Biochemist: The residue that stands out at this site is a phenylalanine on a helix of the target, a YqaJ viral recombinase domain-containing protein known from a marine sediment metagenome. The binder is a 70-residue minibinder.
Target: MSGETKMWDYLRPKLKPYGHFERIESHETSVGTPDVSYCIEGYCNHLELKYTEKERGCVLRPSQSAWFRNRCRAKGQPWLLLHANIRQTRGYCLIPGTNVPGLVHTKDVKEWLHKGIMIWEGKIIIEQLVTFLGTYLMVSREGSDGKEKEESSGLILPSHIKRN
Starting binder: SSFEELLDEFYKIYKQFMGTGAGFDNKEEIREKAKELLEEVKKIEAKDKRDKRNKRFMEIMLERLLERLQ

Computed backbone of the complex, before any changes:
């Protein structure tokens, strides 16, 4: 059983009270569609699940990167949830869809964590995850003052995560 | 505790925002409540991991909500 499947088996019963969550089964692995389709209080969206036991085991496929890029260009806000189970890094990291496409270029868990909006050390707090998943928060107007760096002005990394 | 009170107020604002879809009739009221709460959240000292995580959660959500309500 894959790490993402174990992750889904853990999350599914905890998410179920908050809405309709379905793992997408695809005939074509090249489609890049996120693992989970959901609806929370009428808000429908997608969530990609990623798991790593290795510091350099975070892998985003090019088709997944393209899917996220296209959805965000259409003003969607899909999500990626990383579960890291590494001796120094244990927990969950929620990465907003706008920060996902560039992850295709790195397997380094620290670089993935740097792109996250929220980290839960150890166990994830489901109500907080659901609050993010059920709320459309993409409010910046791309192309005006948003031409800045890959670092979003509204994202703040937890202090215990540093980047060189 | 005061963090529990702040979280209760946060979810009241969140539900108001989600229930009205941030309609124009409620926009200014929600914005003012979110501003006031964010200032309180920033001032309160978080000493353990639970409070630090909850403080961070509320800060992220309130900052994004205020950007949405500009």
């Amino acid at each position: 059983m894959s790490g993402e499947t174990k992750m889904w088996d853990y999350l599914r019963p905890k998410l179920k009270p908050y809405g309709h969550f379905e793992r997408i089964e695809s005939h074509e692995t090249s489609v890049g569609t996120p693992d989970v389709s959901y609806c929370i209080e009428g808000y429908c969206n997608h969530l990609e699940l990623k798991y790593t036991e290795k510091e350099r085991g975070c892998v985003l496929r090019p088709s997944q990167s393209a899917w996220f890029r296209n959805r965000c260009r259409a003003k969607g806000q899909p999500w990626l949830l990383l579960h890291a189970n590494i001796r120094q890094t244990r927990g969950y990291c929620l990465i907003p869809g706008t920060n996902v496409p560039g992850l295709v270029h790195t397997k380094d868990v620290k670089e993935w964590l740097h792109k996250g909006i929220m980290i839960w050390e150890g166990k994830i707090i489901i109500e907080q995850l659901v609050t993010f998943l059920g709320t459309y928060l993409m409010v910046s107007r791309e192309g005006s003052d948003g031409k800045e760096k890959e670092e979003s002005s509204g994202l703040i990394l937890p202090s215990h995560i540093k980047r060189n | 505790s005061s963090f529990e009170e702040l979280l209760d107020e946060f979810y009241k604002i969140y539900k108001q925002f989600m229930g009205t879809g941030a309609g124009f009739d409620n926009k200014e009221e929600i914005r003012e409540k979110a501003k006031e709460l964010l200032e309180e959240v920033k001032k309160i000292e978080a000493k353990d991991k639970r409070d630090k995580r909850n403080k961070r959660f509320m800060e992220i959500m309130l900052e994004r909500l205020l950007e949405r309500l500009q």
How does the start meet that phenylalanine?

Structural biologist: It is target Phe132, and the binder's helix 3 lays Phe57, Ile60 and Met61 against it. Phe57 also covers target Met118, Gln128 and Thr131. Helix 1 brings Phe10 and Tyr14 to target Thr131, and Tyr11 to target Glu127. Around the edge, binder Lys49 forms a salt bridge with target Glu121, and binder Asn54 hydrogen-bonds to target Gln128. Every structure and every binding effect we discuss is computed, not measured. Each trial edits the running best, and its edits are carried forward only if the result is superior.

Biochemist: Trial 1 is Glu59Ile + Met61Tyr, both on helix 3. What happens?

Structural biologist: The pair is predicted to bind more tightly, so both edits are carried forward. Tyr61 keeps Met61's packing on target Thr131, Phe132 and Thr135 and adds Leu137. Residue 59 has no steady target contact before or after. The pose shifts, and Tyr14 loses its hydrogen bond to target Thr135. An aromatic ring plausibly suits this greasy patch, though the share due to Ile59 is unknown.

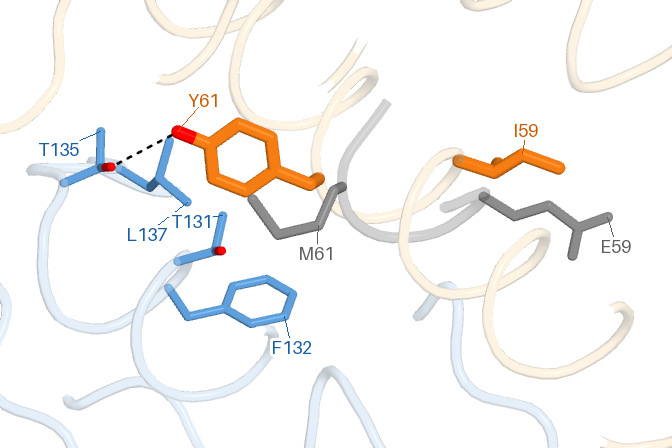
Met61Tyr and Glu59Ile, with old side chains gray, new ones orange, and target Thr131, Phe132, Thr135 and Leu137 blue. Only one of the repeated predictions is pictured each time, with dashes for its possible hydrogen bonds; the text goes by what most predictions agree on, which may be fewer bonds.

Biochemist: Trial 2 is Arg64Leu, further along helix 3. Does a greasy side chain help there?

Structural biologist: Predicted binding is much weaker, and Arg64 stays. In the running best, Arg64 packs on target Leu137 and Val139. The Leu64 variant has no pose reliable enough to read. Since leucine should tolerate such neighbors, the contacts leave this result unexplained.

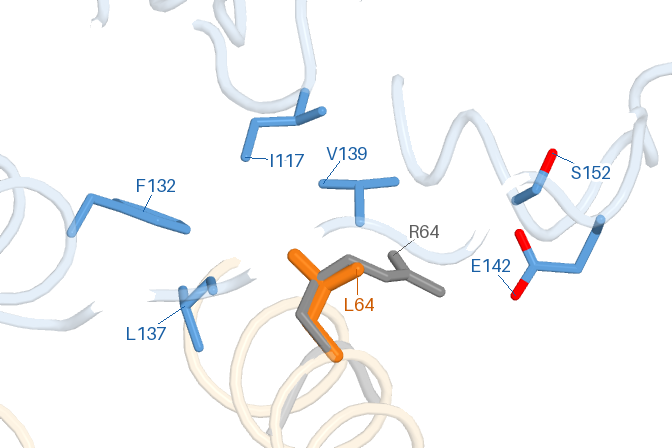
Arg64Leu, the variant laid onto the earlier design's pose, near target Ile117, Phe132, Leu137, Val139, Glu142 and Ser152.

Biochemist: Trial 3 is Lys49Val + Arg56Glu. Both change charge on helix 3. How does that fare?

Structural biologist: The pair is strongly disfavored by the calculation. Lys49 lightly touches target Glu121, while Val49 grazes target Glu41 instead. Arg56 brushes target Met118 and Ile119, while Glu56 only reaches the edge of Thr131, in a different pose. Losing positive charge near acidic Glu121 is a likely cost, but the edits are not separated.

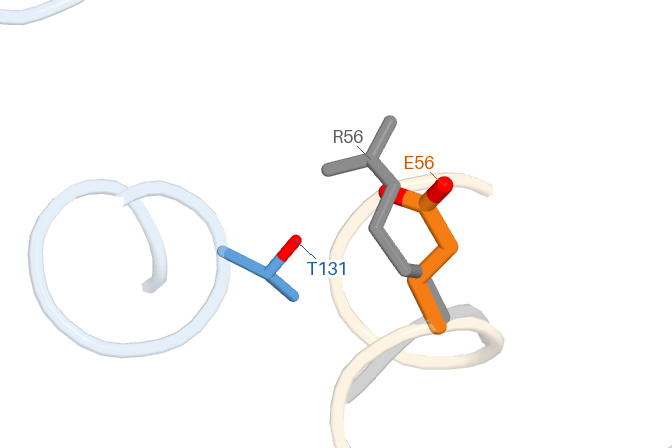
Arg56Glu, the old binder laid onto the new pose, near target Thr131.

Biochemist: Trial 4 is Ile60Ala + Glu63Arg, one turn apart on helix 3. What does the calculation say?

Structural biologist: It is far inferior by the score, so Ile60 and Glu63 remain. Ile60 packs on target Met118 and Phe132; Glu63 has no steady contact at this stage. The variant's pose is too uncertain to show what replaces them. Alanine is probably too small to fill isoleucine's place, though Arg63 may share the blame.

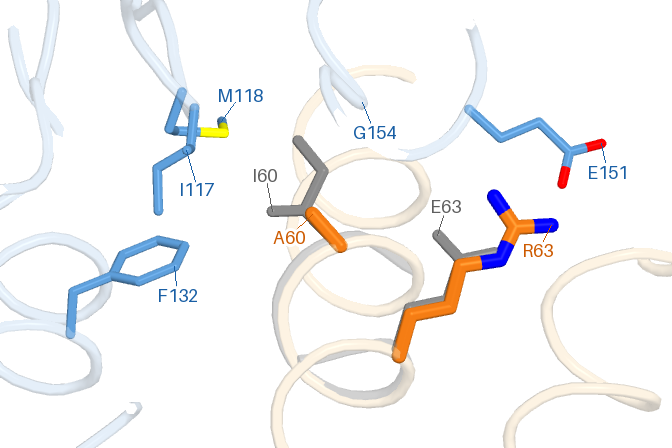
Ile60Ala and Glu63Arg, the variant laid onto the earlier design's pose, near target Ile117, Met118, Phe132, Glu151 and Gly154.

Biochemist: Trial 5 is Tyr14Leu on helix 1 + Arg68Asn near the end of helix 3. And the outcome?

Structural biologist: Predicted binding is greatly reduced. Leu14 keeps Tyr14's packing on target Thr131 but loses Thr135. Arg68 packs on target Tyr136 and its side chain hydrogen-bonds to that residue's backbone; Asn68 makes the same kinds of contact with Met138 instead. As the pose shifts, Arg53 leaves target Trp120 and Tyr61 leaves Thr135, while Met18 gains Gly134. The shorter Asn68 may help pull the helix over, but neither edit is isolated.

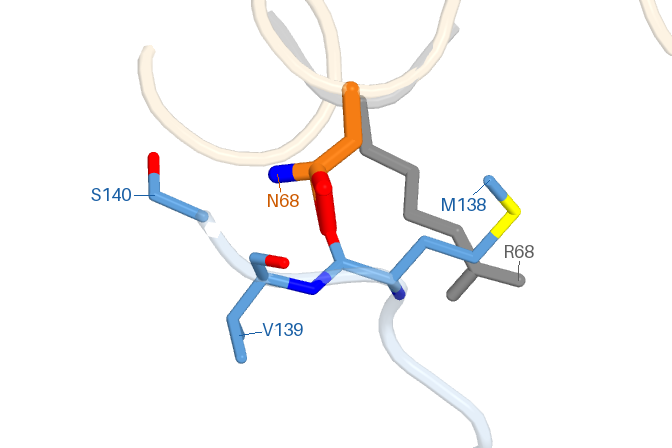
Arg68Asn, the old binder laid onto the new pose, near target Met138, Val139 and Ser140.

Biochemist: Trial 6 is Lys49Asn + Ile60Met. Isoleucine to methionine looks conservative, and asparagine stays polar. Does the running best change?

Structural biologist: No, the pair is predicted to bind far more weakly. Lys49's light touch on target Glu121 and Ile60's packing on target Met118 and Phe132 are what is at stake, and the new pose is too unsure to trace either. Asparagine lacks lysine's positive charge, a plausible loss beside a glutamate. Whether Met60 also hurts is open.

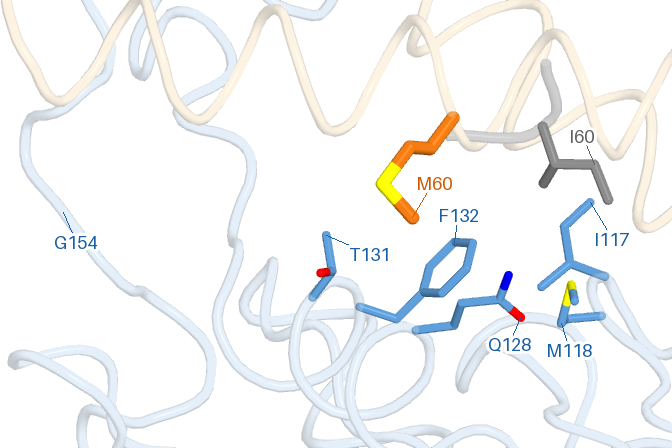
Ile60Met, near target Ile117, Met118, Gln128, Thr131, Phe132 and Gly154.

Biochemist: Trial 7 is Phe57Thr + Tyr61Gln, two aromatics on helix 3 exchanged for polar side chains. How does it compare?

Structural biologist: It is far inferior by the score. Phe57 packs on target Met118, Gln128, Thr131 and Phe132, and Tyr61 on target Thr131, Phe132, Thr135 and Leu137. Their replacements have no dependable placement. Taking two rings away from Phe132 likely costs greasy contact, though the trial cannot say which loss matters more.

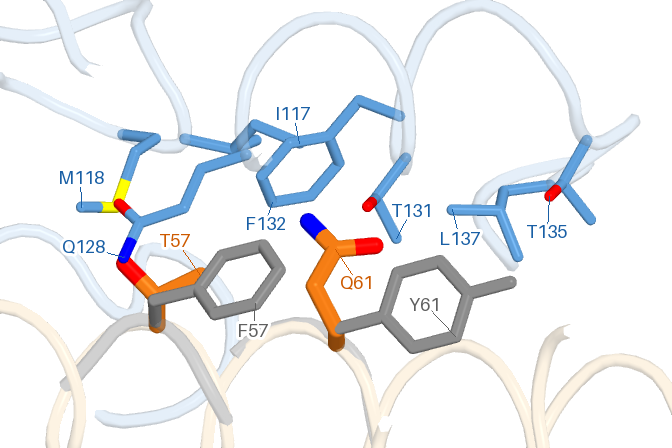
Tyr61Gln and Phe57Thr, the variant laid onto the earlier design's pose, near target Ile117, Met118, Gln128, Thr131, Phe132, Thr135 and Leu137.

Biochemist: Trial 8 is Asn54Asp on helix 3, nearly the same shape but with a negative charge. Any difference?

Structural biologist: Predicted binding is improved, and Asp54 joins the running best. Like Asn54, it hydrogen-bonds to target Gln128. Elsewhere, Arg68 gains packing on target Leu137. With its own contact unchanged in kind, the reason for the gain is not visible here.

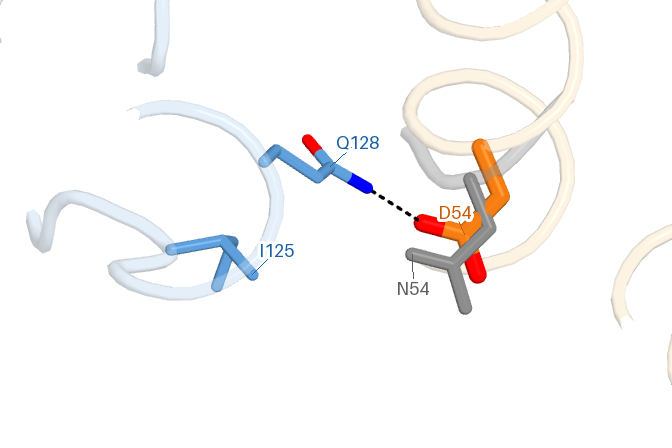
Asn54Asp, near target Ile125 and Gln128.

Biochemist: Trial 9 is Tyr11Phe on helix 1, which removes just a hydroxyl. Does that matter?

Structural biologist: By the calculation, a great deal: predicted binding is far weaker, and Tyr11 stays. It sits lightly against target Glu127, Gln128 and Thr131. Phe11 comes without a trustworthy pose. All three neighbors are polar, so the hydroxyl is probably worth having there.

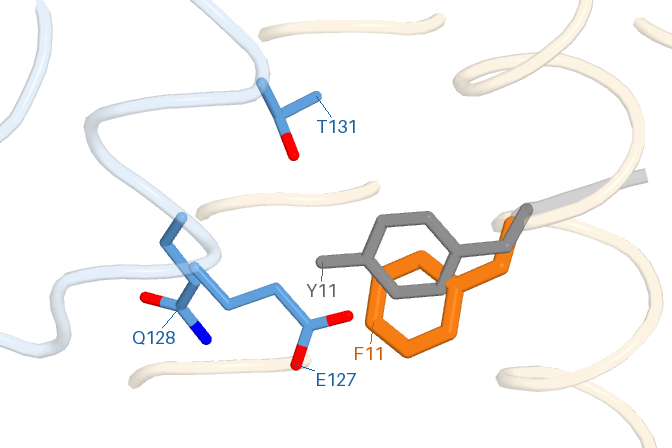
Tyr11Phe, the variant laid onto the earlier design's pose, near target Glu127, Gln128 and Thr131.

Biochemist: Trial 10 is Asp54Gln + Glu67Ala, both on helix 3. Where does it land?

Structural biologist: It is strongly disfavored. Asp54's hydrogen bond to target Gln128 gives way to one from Gln54's side chain to the backbone of target Met138. Glu67's faint touch on target Val139 disappears with Ala67. The pose shifts, and the loop residues Met18, Gly19 and Thr20 lose their contacts with target Glu41, Gly134 and Gly42. The longer, uncharged Gln54 may not suit Asp54's place, but Ala67 clouds the reading.

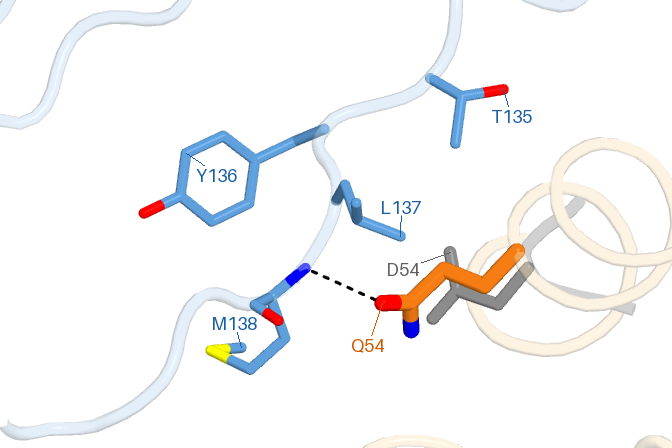
Asp54Gln, the old binder laid onto the new pose, near target Thr135, Tyr136, Leu137 and Met138.

Biochemist: Trial 11 is Arg53Asn + Arg64Leu, so Leu64 returns with a partner on the same helix. What now?

Structural biologist: The pair is favored by the calculation, and both edits are carried forward. Arg53 packs on target Trp120 and Ile125; Asn53 keeps Trp120, and its side chain hydrogen-bonds to the backbone of Glu121. Position 64 trades target Ile117 for Val139 and keeps Leu137. In the shifted pose, Arg56 packs on target Met118 and Ile119 and forms a salt bridge with Glu121, although the contacts from Met18, Gly19 and Thr20 are lost. Perhaps the opposite charges of Arg56 and Glu121 repay that loss. Leu64 alone fails in an earlier background, so its value seems to depend on context.

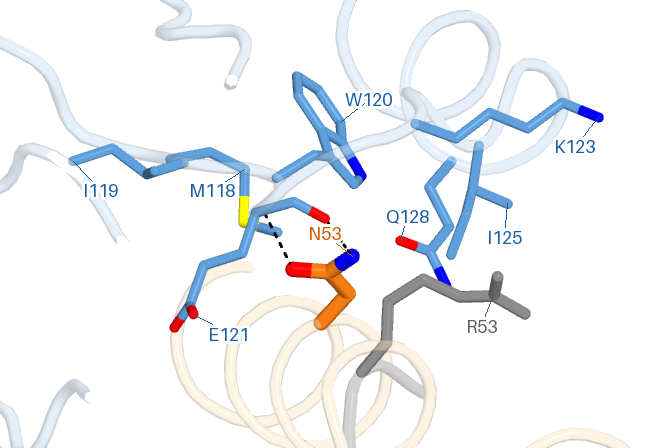
Arg53Asn, near target Met118, Ile119, Trp120, Glu121, Lys123, Ile125 and Gln128.

Biochemist: Trial 12 is Tyr14His + Phe57Arg, an aromatic on each of helices 1 and 3. What is the result?

Structural biologist: Predicted binding is far weaker. Tyr14 packs on target Thr131, and Phe57 on target Met118, Gln128, Thr131 and Phe132. Neither replacement can be placed with confidence. A charged arginine is a poor match for the greasy Met118 and Phe132, which may explain much of it, but His14 is not tested alone.

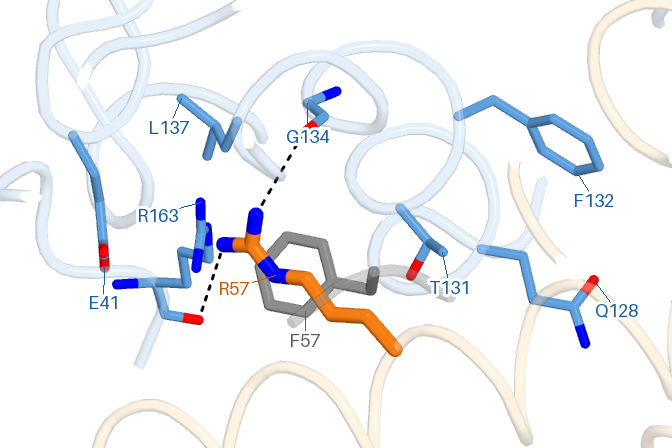
Phe57Arg, near target Glu41, Gln128, Thr131, Phe132, Gly134, Leu137 and Arg163.

Biochemist: Trial 13 is Ile60Thr + Glu63Gln on helix 3. Better, worse or neither?

Structural biologist: Neither: predicted binding is essentially unchanged, so the running best stands. Thr60 keeps target Phe132, drops Ile117, and gains packing on Pro158 and a hydrogen bond to His160. Gln63 gives up Glu63's salt bridge with target Arg163 but also reaches Pro158 and His160. Ile59 now packs on His160, while Tyr11 loses its hydrogen bond to Thr131. The new polar contacts may offset the lost ones.

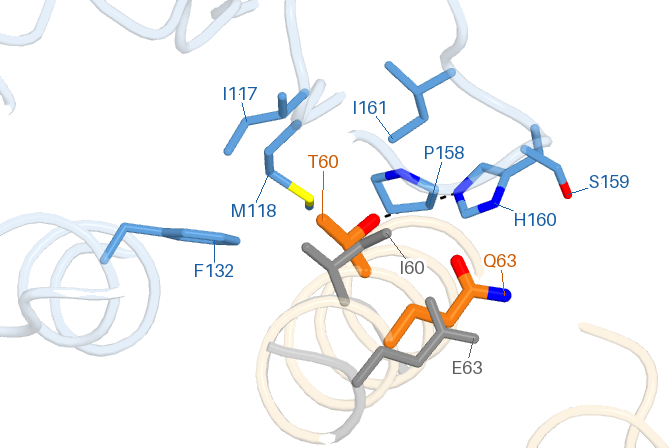
Ile60Thr and Glu63Gln, near target Ile117, Met118, Phe132, Pro158, Ser159, His160 and Ile161.

Biochemist: Trial 14 is Lys52Arg, a swap of one positive charge for another on helix 3. Does it pay?

Structural biologist: It is inferior by the score, so Lys52 stays. Lys52 only skims target Glu121, whereas Arg52 packs on it and forms a salt bridge. Yet the pose shifts: Phe10 loses target Thr131, and Tyr11 loses both Glu127 and its hydrogen bond to Thr131. Tyr14, Met18 and Leu64 pick up contacts with target Thr131, Tyr136 and Leu155. The bulkier arginine perhaps gains its salt bridge at helix 1's expense.

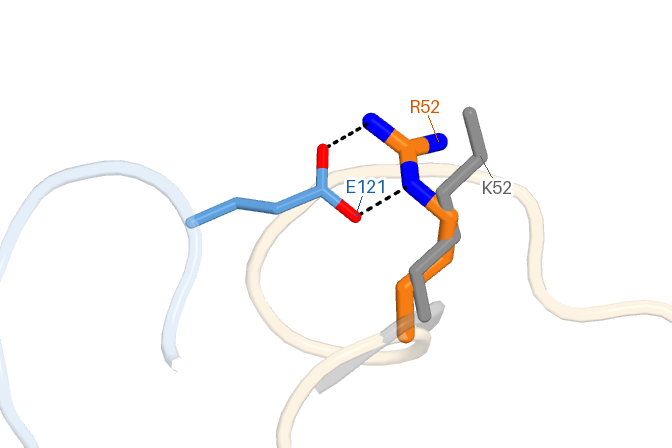
Lys52Arg, the old binder laid onto the new pose, near target Glu121.

Biochemist: Trial 15 is Leu64His + Glu67Asp, toward the end of helix 3. How does this pair do?

Structural biologist: It is predicted to bind more weakly. Leu64 packs on target Leu137 and Val139; His64 keeps Leu137 and turns to Ile117 and Ile156. Asp67 grazes target Arg141 just as Glu67 does. In the shifted pose, Asn53 exchanges target Trp120 and the Glu121 backbone for a hydrogen bond to Gln128, and Arg56 leaves Met118. Met18 regains Glu41. Histidine is more polar than leucine, a possible handicap among greasy residues.

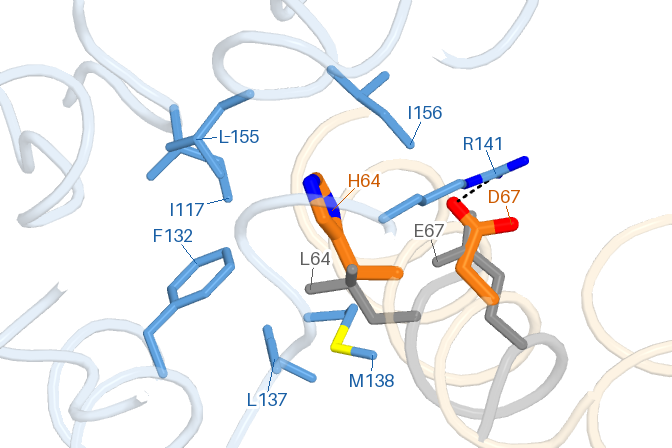
Leu64His and Glu67Asp, near target Ile117, Phe132, Leu137, Met138, Arg141, Leu155 and Ile156.

Biochemist: Trial 16 is Tyr11Arg on helix 1 + Lys49Ala on helix 3. What follows?

Structural biologist: Predicted binding is greatly reduced. Tyr11 packs on target Glu127 and hydrogen-bonds to Thr131; Arg11 merely grazes Glu127. Lys49 packs on target Glu121, and Ala49 touches nothing steadily. Phe10 also loses Thr131, and Asn53 loses Trp120 and the Glu121 backbone, while Met18 and Gly19 gain contacts around Thr131 and Gly134. Ala49 has neither the length nor the charge to engage Glu121, a likely part of the loss.

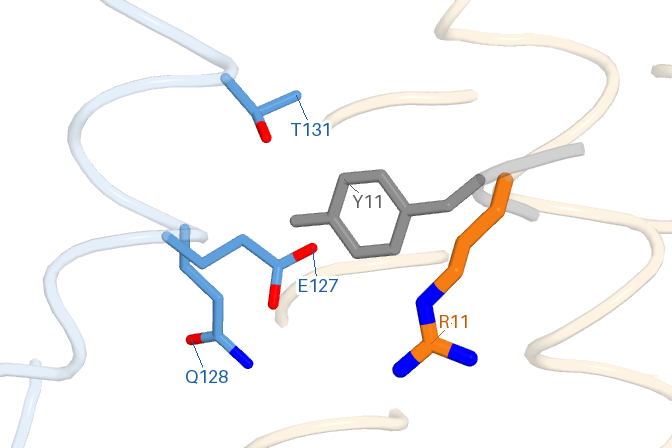
Tyr11Arg, near target Glu127, Gln128 and Thr131.

Biochemist: Trial 17 is Glu63Leu + Glu67Phe, two acids on helix 3 made greasy. Is that favored?

Structural biologist: No, it is disfavored. Leu63 packs on target Pro158 but cannot keep Glu63's salt bridge with Arg163. Phe67 lightly touches target Val139 as well as Arg141. Tyr11 loses its hydrogen bond to Thr131, and Asn53 swaps Trp120 and the Glu121 backbone for Gln128. Met18 and Gly19 regain target Glu41 and Gly134. Giving up a negative charge beside Arg163 is a probable cost.

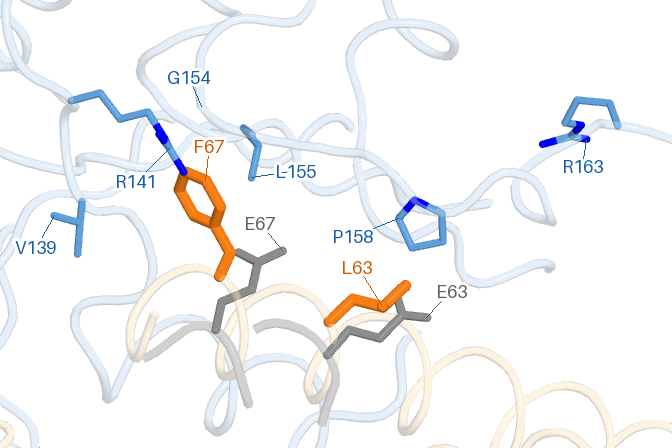
Glu67Phe and Glu63Leu, near target Val139, Arg141, Gly154, Leu155, Pro158 and Arg163.

Biochemist: Trial 18 is Glu63Gln by itself. What does it do without Thr60?

Structural biologist: It is predicted to bind much more weakly. Gln63 loses the salt bridge with target Arg163 and finds no steady contact in its place. The pose shifts, Phe10 leaves Thr131, and Tyr11 loses Glu127 and its hydrogen bond to Thr131. The missing charge is the likely trigger; in the pair with Thr60, Gln63 at least has Pro158 and His160.

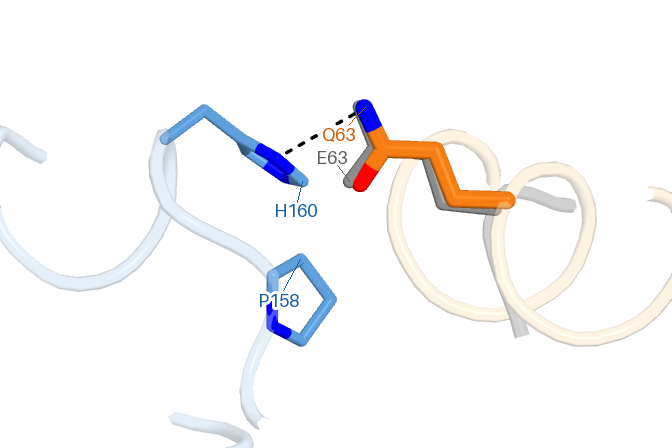
Glu63Gln, the old binder laid onto the new pose, near target Pro158 and His160.

Biochemist: Which design stands as the overall best?

Structural biologist: The one from trial 11, carrying Glu59Ile, Met61Tyr, Asn54Asp, Arg53Asn and Arg64Leu. It is far superior to the start by the score, though whether it really binds is unknown.
Final binder: SSFEELLDEFYKIYKQFMGTGAGFDNKEEIREKAKELLEEVKKIEAKDKRDKNDKRFMIIYLELLLERLQ

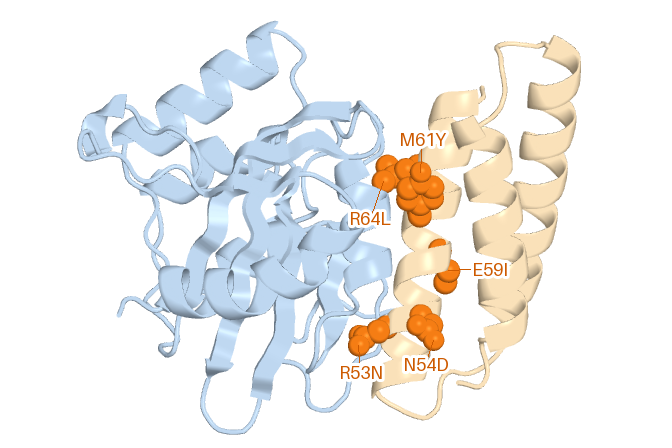
The whole final complex, target pale blue and binder pale orange, with side chains that differ from the start as orange spheres.

Biochemist: So what does this target want from a binder?

Structural biologist: The predictions favor a greasy, largely aromatic center on helix 3. Phe57 and Tyr61 cover target Phe132 and Thr131, with Ile60 beside them. Polar or charged replacements for the two rings fare badly, though always in pairs. At 60, alanine and methionine also fail in pairs, while threonine holds level alongside Gln63.

Biochemist: And around that center?

Structural biologist: Matched charge. Lys49 faces target Glu121, and every uncharged replacement loses, each time with a partner. Arg56 joins it there in the final design. Glu63 answers target Arg163; glutamine alone is far weaker. Asp54 is favored over asparagine next to target Gln128. On helix 1, Tyr11 wants its hydroxyl, and Tyr14 is best left alone, on less certain evidence.

Biochemist: What should a designer avoid?

Structural biologist: Judging an edit by its own contact. Arg52 gains a salt bridge and still scores worse, as helix 1 loosens. Leu64 is favored with Asn53 but not in the earlier trial without it, so those two positions are best chosen together.